This site on a HigA-family antidote protein from Alphaproteobacteria poses a mixed chemical problem. Its helices and loops place greasy side chains between acidic and basic ones, so an antibody Fv must cover hydrophobic surface while accommodating both kinds of charge. All structures and outcomes here are model predictions, not experimental results.

Target: MLKSPITTDDLLPNPHPGAGFREDLFEAGDISIEETAAATGLSVNALNGFLDGTHRVDADFDLRFGRYFGFSKGFFLRLQNAYDLEEVQRAAGAEIDRIQPRVEHAA

Starting Fv: VH: EVQLVESGGSVVQPGRALRLSCAASGITLSDYITYWVRQAPGKGLEWLGYISGRGGKTYYADSVKGRFTISRDNSKNTLYLQMNSLRIEDTAVYYCAKDLKVEDDNYGRMDVWGQGTTVTVSS VL: QSVLTQPRSVSGSPGQSVTISCTGTSSKIWLVAFVSWYQQHPGKAPKFMIYDVSNRPSGVPDRFSGSKSGNTASLIISGLQAEDEADYYCSSPGAFNSHVFGGGTQLTVL

Folding the sequences together gives this model.
């Protein structure tokens, strides 16, 4: 009934944290997934999962991948947070928007 | 009050060198990432490079790599841009700017800018 | 060729809202994830207006706001005033410790 997603199919897809990086870092340059795995200590499965949107970014991934490619600490964690917030907003946003903010000292 | 003041801009011939300074007050420069940005007449903003906070590491745009050097003198709280082999296309207003956050948080959030110093390269 | 594309110019009347877009080229979806916006009046240094897509620094009026969708970040100016007439630049960090500015948008208030 009202349990279904409130968001519609007309929205653009929510980009996962890894979206675009395969094209921008690996397909355009001389850097391979295998080379990246060896340099960072991340597994090939974790790297491909990140790039495909099936592997969640954690702090270890953020620090390793970000250091190797010259991004600030927390860059990929912040992408993951934005993705997660948008997913919940699409699934339950109208329900969440009906929550009344608490007012402590109404006049 | 945080202030950045650029100086050293002048008119020079192609092939010459010039050093710009950016004096800071109200902050300790070595706590922040700081940037050089230029703007050619009638054109947009162009990032040139930055120096990290405590580590003092430098990074450059491809357009100036090998010709320009960013350095910092912590005892004078001053940022420098050494420009060698100047070209006509280096004609611009040169700005220094600081990052909003201290060290290693390089998101390019340039919250304080100097007023700029003008470099003109002409023959 | 900037990897962040902005319209050359936009215009609006006092009291209206305008939107200035900043689009990552090709597959640059991540490039607009942490966009900053700067306002520049003629002859002046750029002024820090928005960071991390939607955060307003202290002293910036709340009629300036930011958002993003897909590979496009937007600066929204509501309640347009004459002094908002300026050039506006987006910027973002890039890979390998790089930074990029968009080409700039000239806002005219009619």
């Amino acid at each position: 009934m009202l349990k279904s997603p409130i968001t519609t199919d007309d929205l653009l897809p929510n980009p996962h944290p890894g979206a675009g990086f395969r094209e921008d870092l690996f397909e355009a340059g001389d850097i391979s997934i295998e080379e990246t795995a060896a340099a960072t200590g991340l597994s090939v499965n974790a790297l491909n999962g990140f790039l495909d949107g099936t592997h969640r970014v954690d702090a270890d991934f953020d620090l390793r991948f970000g250091r190797y490619f010259g991004f600030s600490k927390g860059f990929f964690l912040r992408l993951q947070n934005a993705y997660d917030l948008e997913e919940v907003q699409r699934a339950a946003g109208a329900e969440i928007d009906r929550i009344q903010p608490r007012v402590e000292h109404a006049a | 009050e945080v202030q950045l003041v650029e100086s050293g801009g002048s008119v020079v011939q192609p092939g010459r060198a010039l050093r710009l300074s950016c004096a800071a007050s109200g902050i300790t420069l070595s706590d922040y990432i700081t940037y050089w940005v230029r703007q050619a007449p009638g054109k947009g903003l162009e990032w040139l490079g930055y120096i990290s906070g405590r580590g003092g590491k430098t990074y450059y745009a491809d357009s100036v790599k090998g010709r320009f050097t960013i350095s910092r003198d912590n005892s004078k709280n001053t940022l420098y841009l050494q420009m060698n082999s100047l070209r006509i296309e280096d004609t611009a207003v040169y700005y220094c700017a600081k990052d909003l956050k201290v060290e290693d948080d390089n998101y390019g959030r340039m919250d304080v800018w100097g007023q700029g110093t003008t470099v003109t390269v002409s023959s | 060729q900037s990897v962040l594309t902005q319209p050359r110019s936009v215009s609006g009347s006092p009291g209206q809202s305008v939107t200035i877009s900043c689009t990552g080229t090709s597959s640059k979806i991540w490039l607009v994830a942490f966009v900053s916006w700067y306002q520049q009046h003629p002859g002046k240094a750029p002024k820090f207006m928005i960071y991390d897509v939607s955060n307003r620094p202290s002293g910036v009026p709340d009629r300036f706001s930011g958002s993003k969708s897909g590979n496009t970040a937007s600066l929204i100016i509501s309640g347009l005033q004459a002094e908002d007439e300026a050039d506006y630049y987006c910027s973002s960090p890039g890979a390998f410790n790089s930074h990029v500015f968009g080409g700039g948008t000239q806002l005219t208030v009619l």

Binder residues carry VH or VL and are numbered sequentially along each chain; unprefixed residues are the target's. Each variant is built on and compared with the incumbent, the best design so far.

## Variant 1: VL 27 and 95

VL Ser27→Asp with VL Ala95→Ser ranks far worse. VL Ser27 hydrogen-bonds to Asp24, whereas the aspartate lies against Glu23, plausibly an unwelcome meeting of acids. VL 95 still packs on Phe71, though with a more polar side chain.

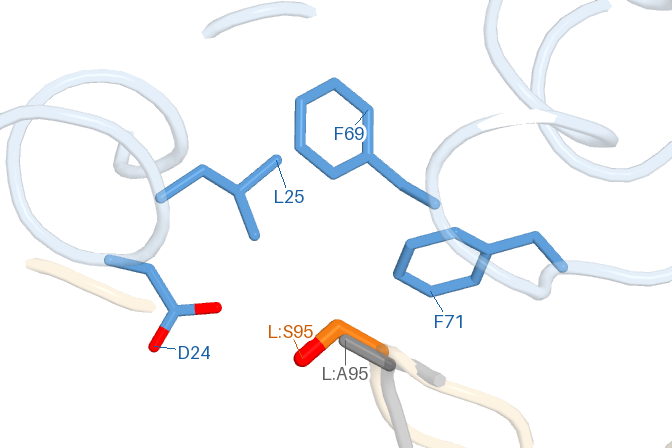
VL Ala95→Ser near Phe69 and Phe71, with old side chains gray, new ones orange and target residues blue. Throughout, dashed lines are the polar contacts of just the one model drawn; the text goes by what most predictions agree on, which may be fewer bonds.

## Variant 2: across three loops

VH Asp105→Val, VH Arg109→Gln, VL Asp52→Ser and VL Gly94→Arg together come out far behind in the prediction. No reliable binding geometry emerges. Serine cannot reproduce the salt bridge from VL Asp52 to Arg78, but any of the substitutions could be responsible.

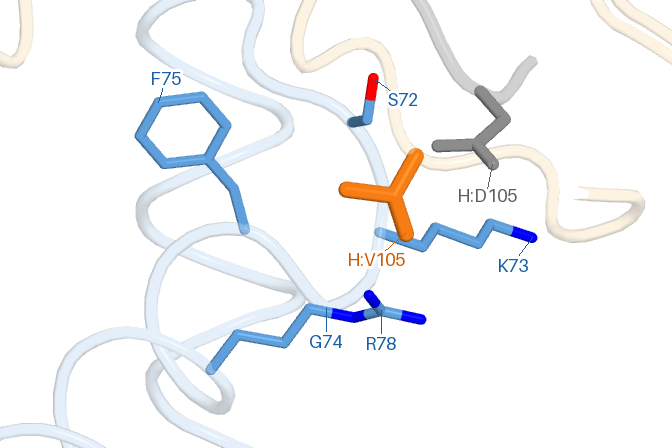
VH Asp105→Val near Ser72, Lys73 and Arg78.

## Variant 3: VL 27 and 34

Combining VL Ser27→Arg and VL Phe34→Asn is predicted to impair binding severely. The arginine trades a hydrogen bond to Asp24 for a salt bridge with Glu23. VL Phe34 rests on Phe75, Arg78 and Leu79, while asparagine only grazes Arg78, and the VL Asp52 salt bridge disappears. These losses probably outweigh the new charge pair.

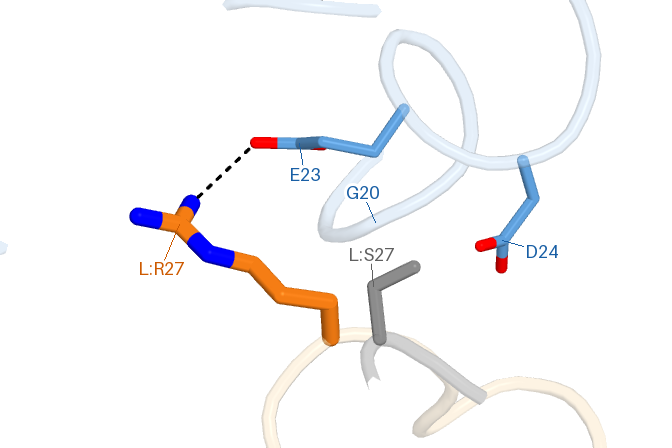
VL Ser27→Arg beside Glu23 and Asp24.

## Variant 4: VL 96

VL Phe96→Gly is predicted to be strongly deleterious. The backbone hydrogen bond with Phe69 survives, but the ring's packing on Ile31 and Phe69 is gone. In this loop context, nothing appears to compensate.

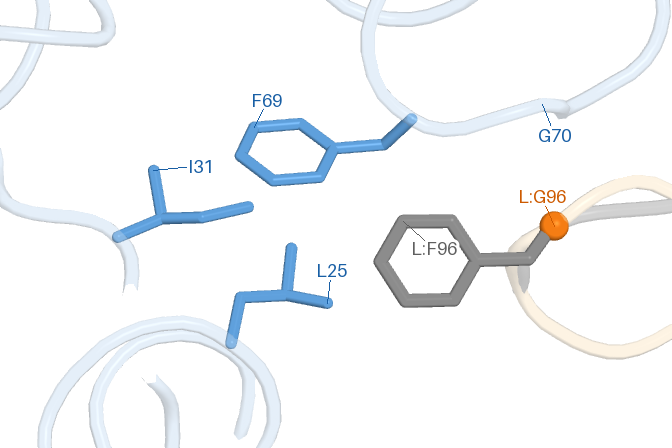
VL Phe96→Gly near Ile31 and Phe69.

## Variant 5: CDR-L1 and CDR-L3

With VL Ser27→Tyr, VL Trp30→Phe, VL Pro93→Trp and VL Asn97→His, the design ranks far worse. VL Trp30 packs on Phe21, Asp24 and Phe71; phenylalanine keeps only Phe21. VL 27 and VL 30 both stop hydrogen-bonding to Asp24, and VL 97 releases Gly70. The new tryptophan reaches Phe71 and Phe75, but the Fv shifts, losing bonds to Ser72 and Arg78.

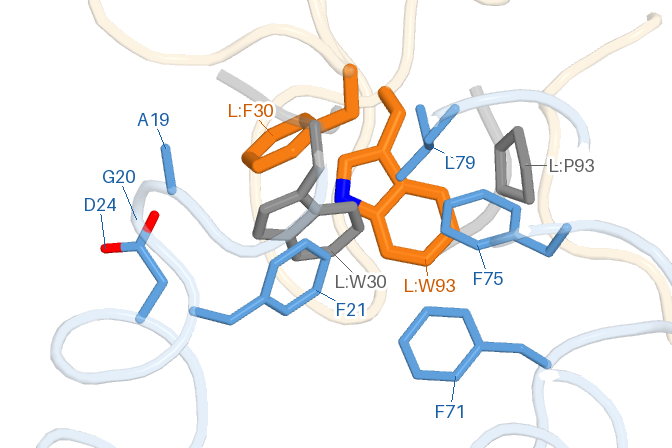
VL Trp30→Phe and VL Pro93→Trp near Phe21, Asp24, Phe71 and Phe75.

## Variant 6: VH 105 and VL 34, 52 and 96

VH Asp105→Pro, VL Phe34→Ser, VL Asp52→Ser and VL Phe96→Asp put the design far behind in the prediction. Its placement on the target is uncertain, so new contacts cannot be read. Removing both aromatic rings and the acid facing Arg78 probably strips away too much.

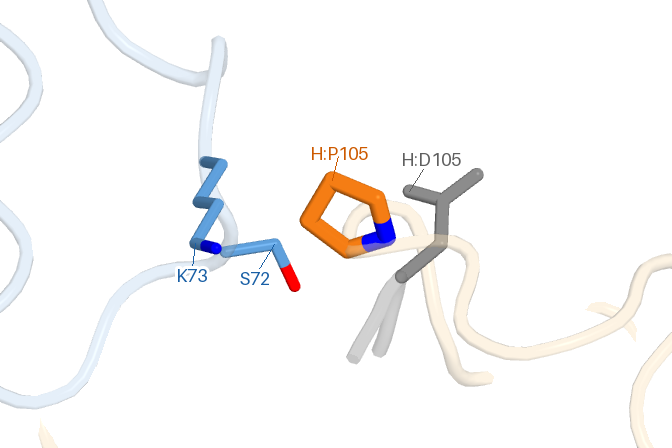
VH Asp105→Pro near Ser72 and Lys73, with the variant laid onto the earlier design's pose.

## Variant 7: VL 28

VL Lys28→Gln is predicted to improve binding and enters the incumbent. Lysine packs on Asp24 and forms a salt bridge with it, while glutamine scarcely reaches it. Elsewhere, VL Phe96 gains packing on Leu25. The contacts do not clearly explain the gain, but exposed salt bridges often contribute little, since water competes for both partners.

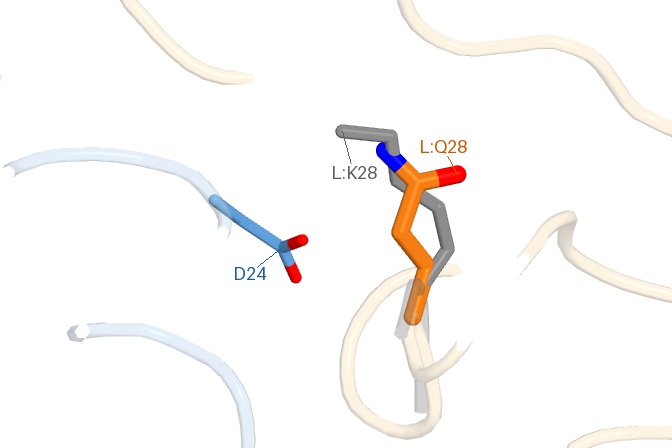
VL Lys28→Gln beside Asp24.

## Variant 8: VL 95

VL Ala95→Arg is predicted to be neutral and is not kept. Arginine retains alanine's packing on Phe71, adding packing and a hydrogen bond to Phe69. The Fv shifts, however: VH Asp105 takes over the Ser72 hydrogen bond from VH Asn106, and VH Tyr107 leaves Ser72 and Phe75. Gains and losses seem to cancel.

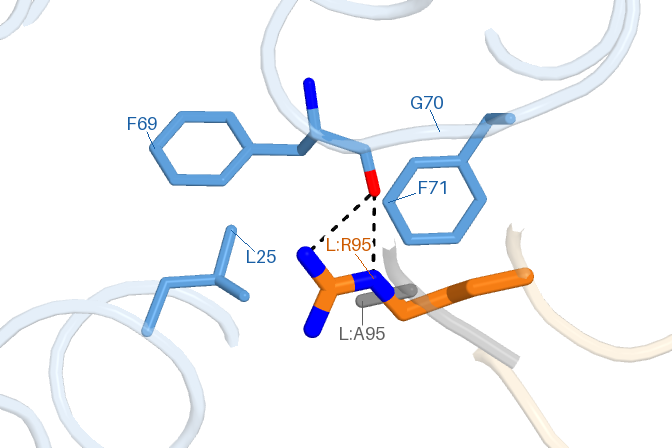
VL Ala95→Arg near Phe69 and Phe71.

## Variant 9: VL 96

VL Phe96→Ile ranks far worse. Isoleucine hydrogen-bonds through its backbone to Gly70 as well as Phe69, and CDR-H3 gains bonds to Lys73, but the ring's packing on Leu25 and Phe69 is lost. Hydrophobicity alone apparently cannot replace that fit.

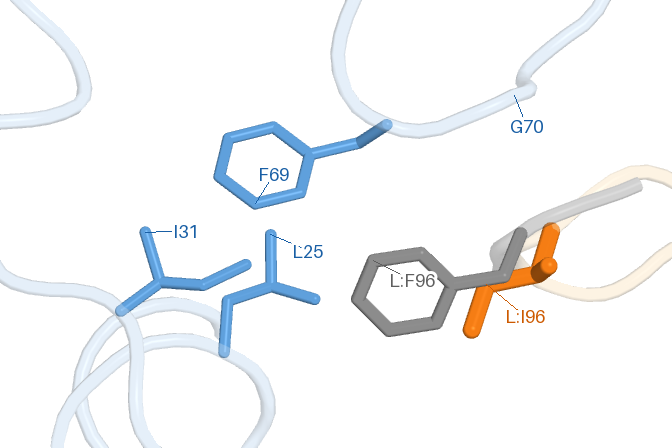
VL Phe96→Ile near Leu25, Phe69 and Gly70.

## Variant 10: VL 34 and 96

Pairing VL Phe34→Leu with VL Phe96→Leu is predicted to be strongly deleterious. The model finds no dependable arrangement of the complex. In the incumbent, VL Phe34 covers Phe75 and Arg78, and VL Phe96 covers Leu25 and Phe69; smaller, branched leucines may fit these surfaces poorly.

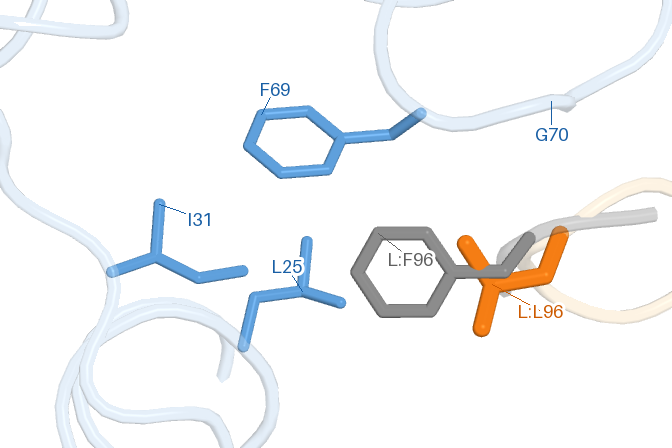
VL Phe96→Leu near Leu25 and Phe69.

## Variant 11: VL 27

VL Ser27→Gln comes out behind in the prediction. Both side chains only brush Gly20, Glu23 and Asp24, and VL Gln28 gains packing on Asp24, so the contacts leave the decline unexplained.

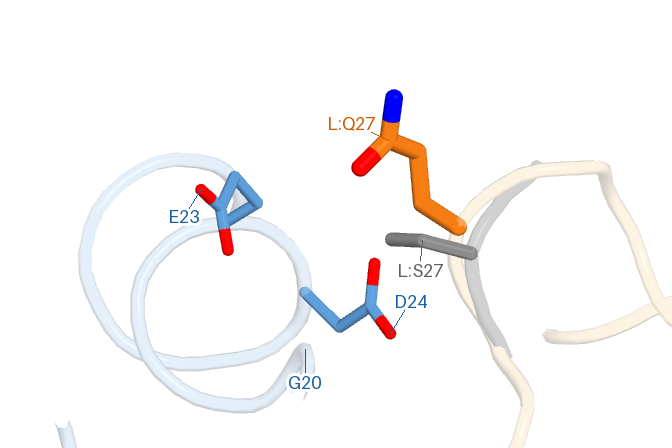
VL Ser27→Gln near Gly20, Glu23 and Asp24.

## Variant 12: CDR-H3 and VL 28 and 94

Together, VH Asp105→Gln, VH Tyr107→Leu, VL Gln28→Thr and VL Gly94→Met are predicted to impair binding severely. VH Tyr107 spans Ser72, Phe75 and Arg78, whereas leucine touches only Phe75. The Fv repositions, VH 105 moves from Ser72 to Arg78, and VH Asn106 loses its Ser72 bond. The VL positions remain marginal, so letting go of Ser72 is a plausible cause.

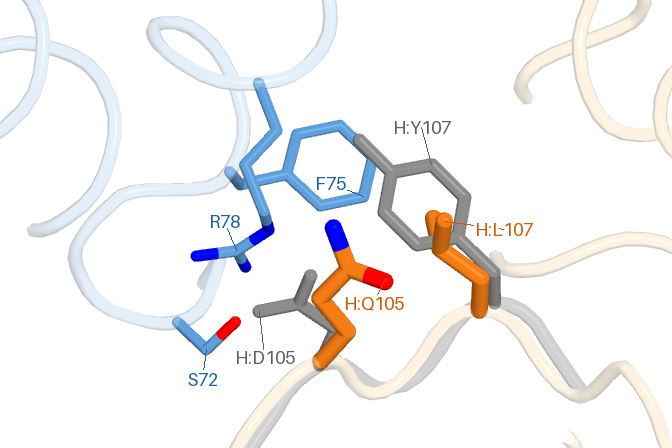
VH Tyr107→Leu and VH Asp105→Gln near Ser72, Phe75 and Arg78, with the old binder laid onto the new pose.

## Variant 13: VH 106 and CDR-L3

VH Asn106→Pro, VL Phe96→Gly, VL Asn97→Tyr and VL His99→Thr come out ahead in the prediction, and all join the incumbent. The glycine gives up side-chain packing but bonds through its backbone to both Phe69 and Gly70. The tyrosine keeps asparagine's Gly70 contacts and adds packing on Phe71. The proline preserves the Ser72 bond, while VL 99 stays off the interface.

VH Asp105 and VH Tyr107 now hydrogen-bond to the Lys73 backbone, and VL Pro93 replaces VH Tyr107 on Phe75. The same glycine ranks far worse alone in variant 4, so context matters; the neighboring tyrosine may compensate, though no variant isolates it.

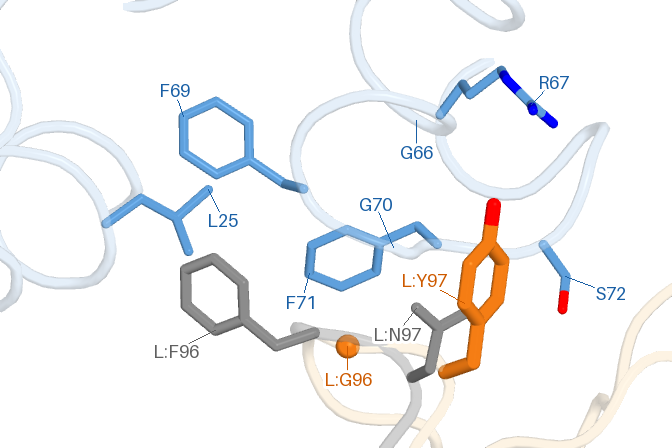
VL Asn97→Tyr and VL Phe96→Gly along Phe69, Gly70 and Phe71.

## Variant 14: VL 28 and CDR-L3

The set VL Gln28→Lys, VL Ala95→Pro, VL Gly96→Phe and VL Tyr97→Asn ranks far worse. The Asp24 salt bridge and Phe69 packing return, and proline still touches Phe71. However, VL 96 loses Gly70, VL 97 loses Phe71, VH Asp105 loses its Lys73 bond and VL Asp52 loses its Arg78 bridge. Proline might constrain the loop unfavorably, but its effect is inseparable from the reversions.

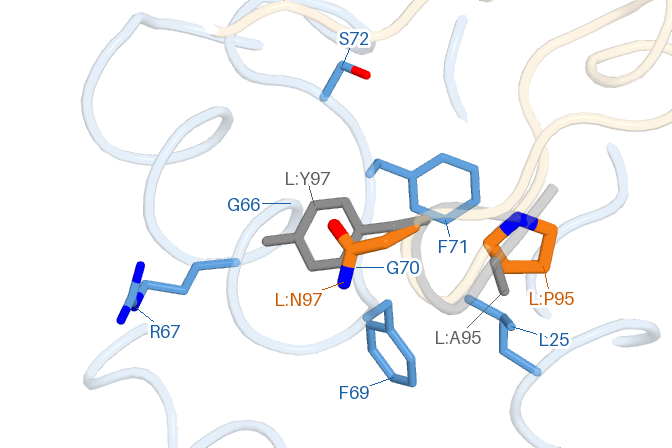
VL Tyr97→Asn and VL Ala95→Pro near Phe69, Gly70 and Phe71.

## Variant 15: VH 109 and VL 32

VH Arg109→Leu with VL Val32→Ile is predicted to be beneficial, and both are kept. Neither new side chain contacts the target steadily, but VH Arg109 sits near Arg78, so replacing it plausibly relieves repulsion. VH Asp105 gains a salt bridge with Lys73, while VH Tyr107 leaves Arg78.

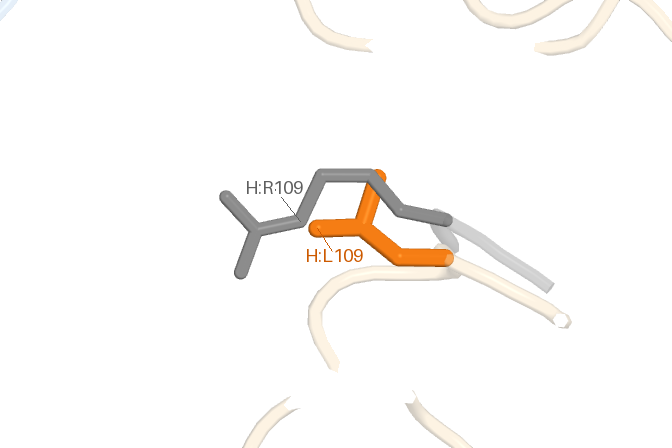
VH Arg109→Leu, with no target residue close enough to be drawn.

## What the target favors

Variant 15 is the best design, ranking far better than the start with a confidently predicted interface. It carries VH Pro106 and Leu109, and VL Gln28, Ile32, Gly96, Tyr97 and Thr99.

Final Fv: VH: EVQLVESGGSVVQPGRALRLSCAASGITLSDYITYWVRQAPGKGLEWLGYISGRGGKTYYADSVKGRFTISRDNSKNTLYLQMNSLRIEDTAVYYCAKDLKVEDDPYGLMDVWGQGTTVTVSS VL: QSVLTQPRSVSGSPGQSVTISCTGTSSQIWLIAFVSWYQQHPGKAPKFMIYDVSNRPSGVPDRFSGSKSGNTASLIISGLQAEDEADYYCSSPGAGYSTVFGGGTQLTVL

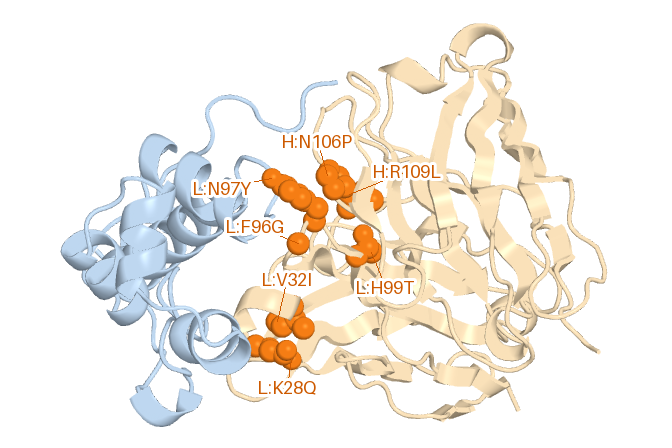
The final complex, with the target pale blue, the binder pale orange and side chains that differ from the start as orange spheres.

The predictions favor aromatic cover: VL Trp30 on Phe21, Asp24 and Phe71, VL Phe34 on Phe75, Arg78 and Leu79, and VL Tyr97 on Gly70 and Phe71. They also favor hydrogen bonds along the loop running from Phe69 to Lys73, supplied by VL 96–97 and VH 105–107, with tyrosine at VH 107. Acids at VL 52 and VH 105 complement Arg78 and Lys73, and a small serine suits VL 27. Much of this evidence comes from combined substitutions.

The predictions discourage replacing VL Phe96 without other changes, shrinking the other aromatic residues, and placing like charges near Glu23 or Arg78. Salt bridges to Glu23 or Asp24 show no predicted benefit, and appear a poor exchange for packing and backbone hydrogen bonds.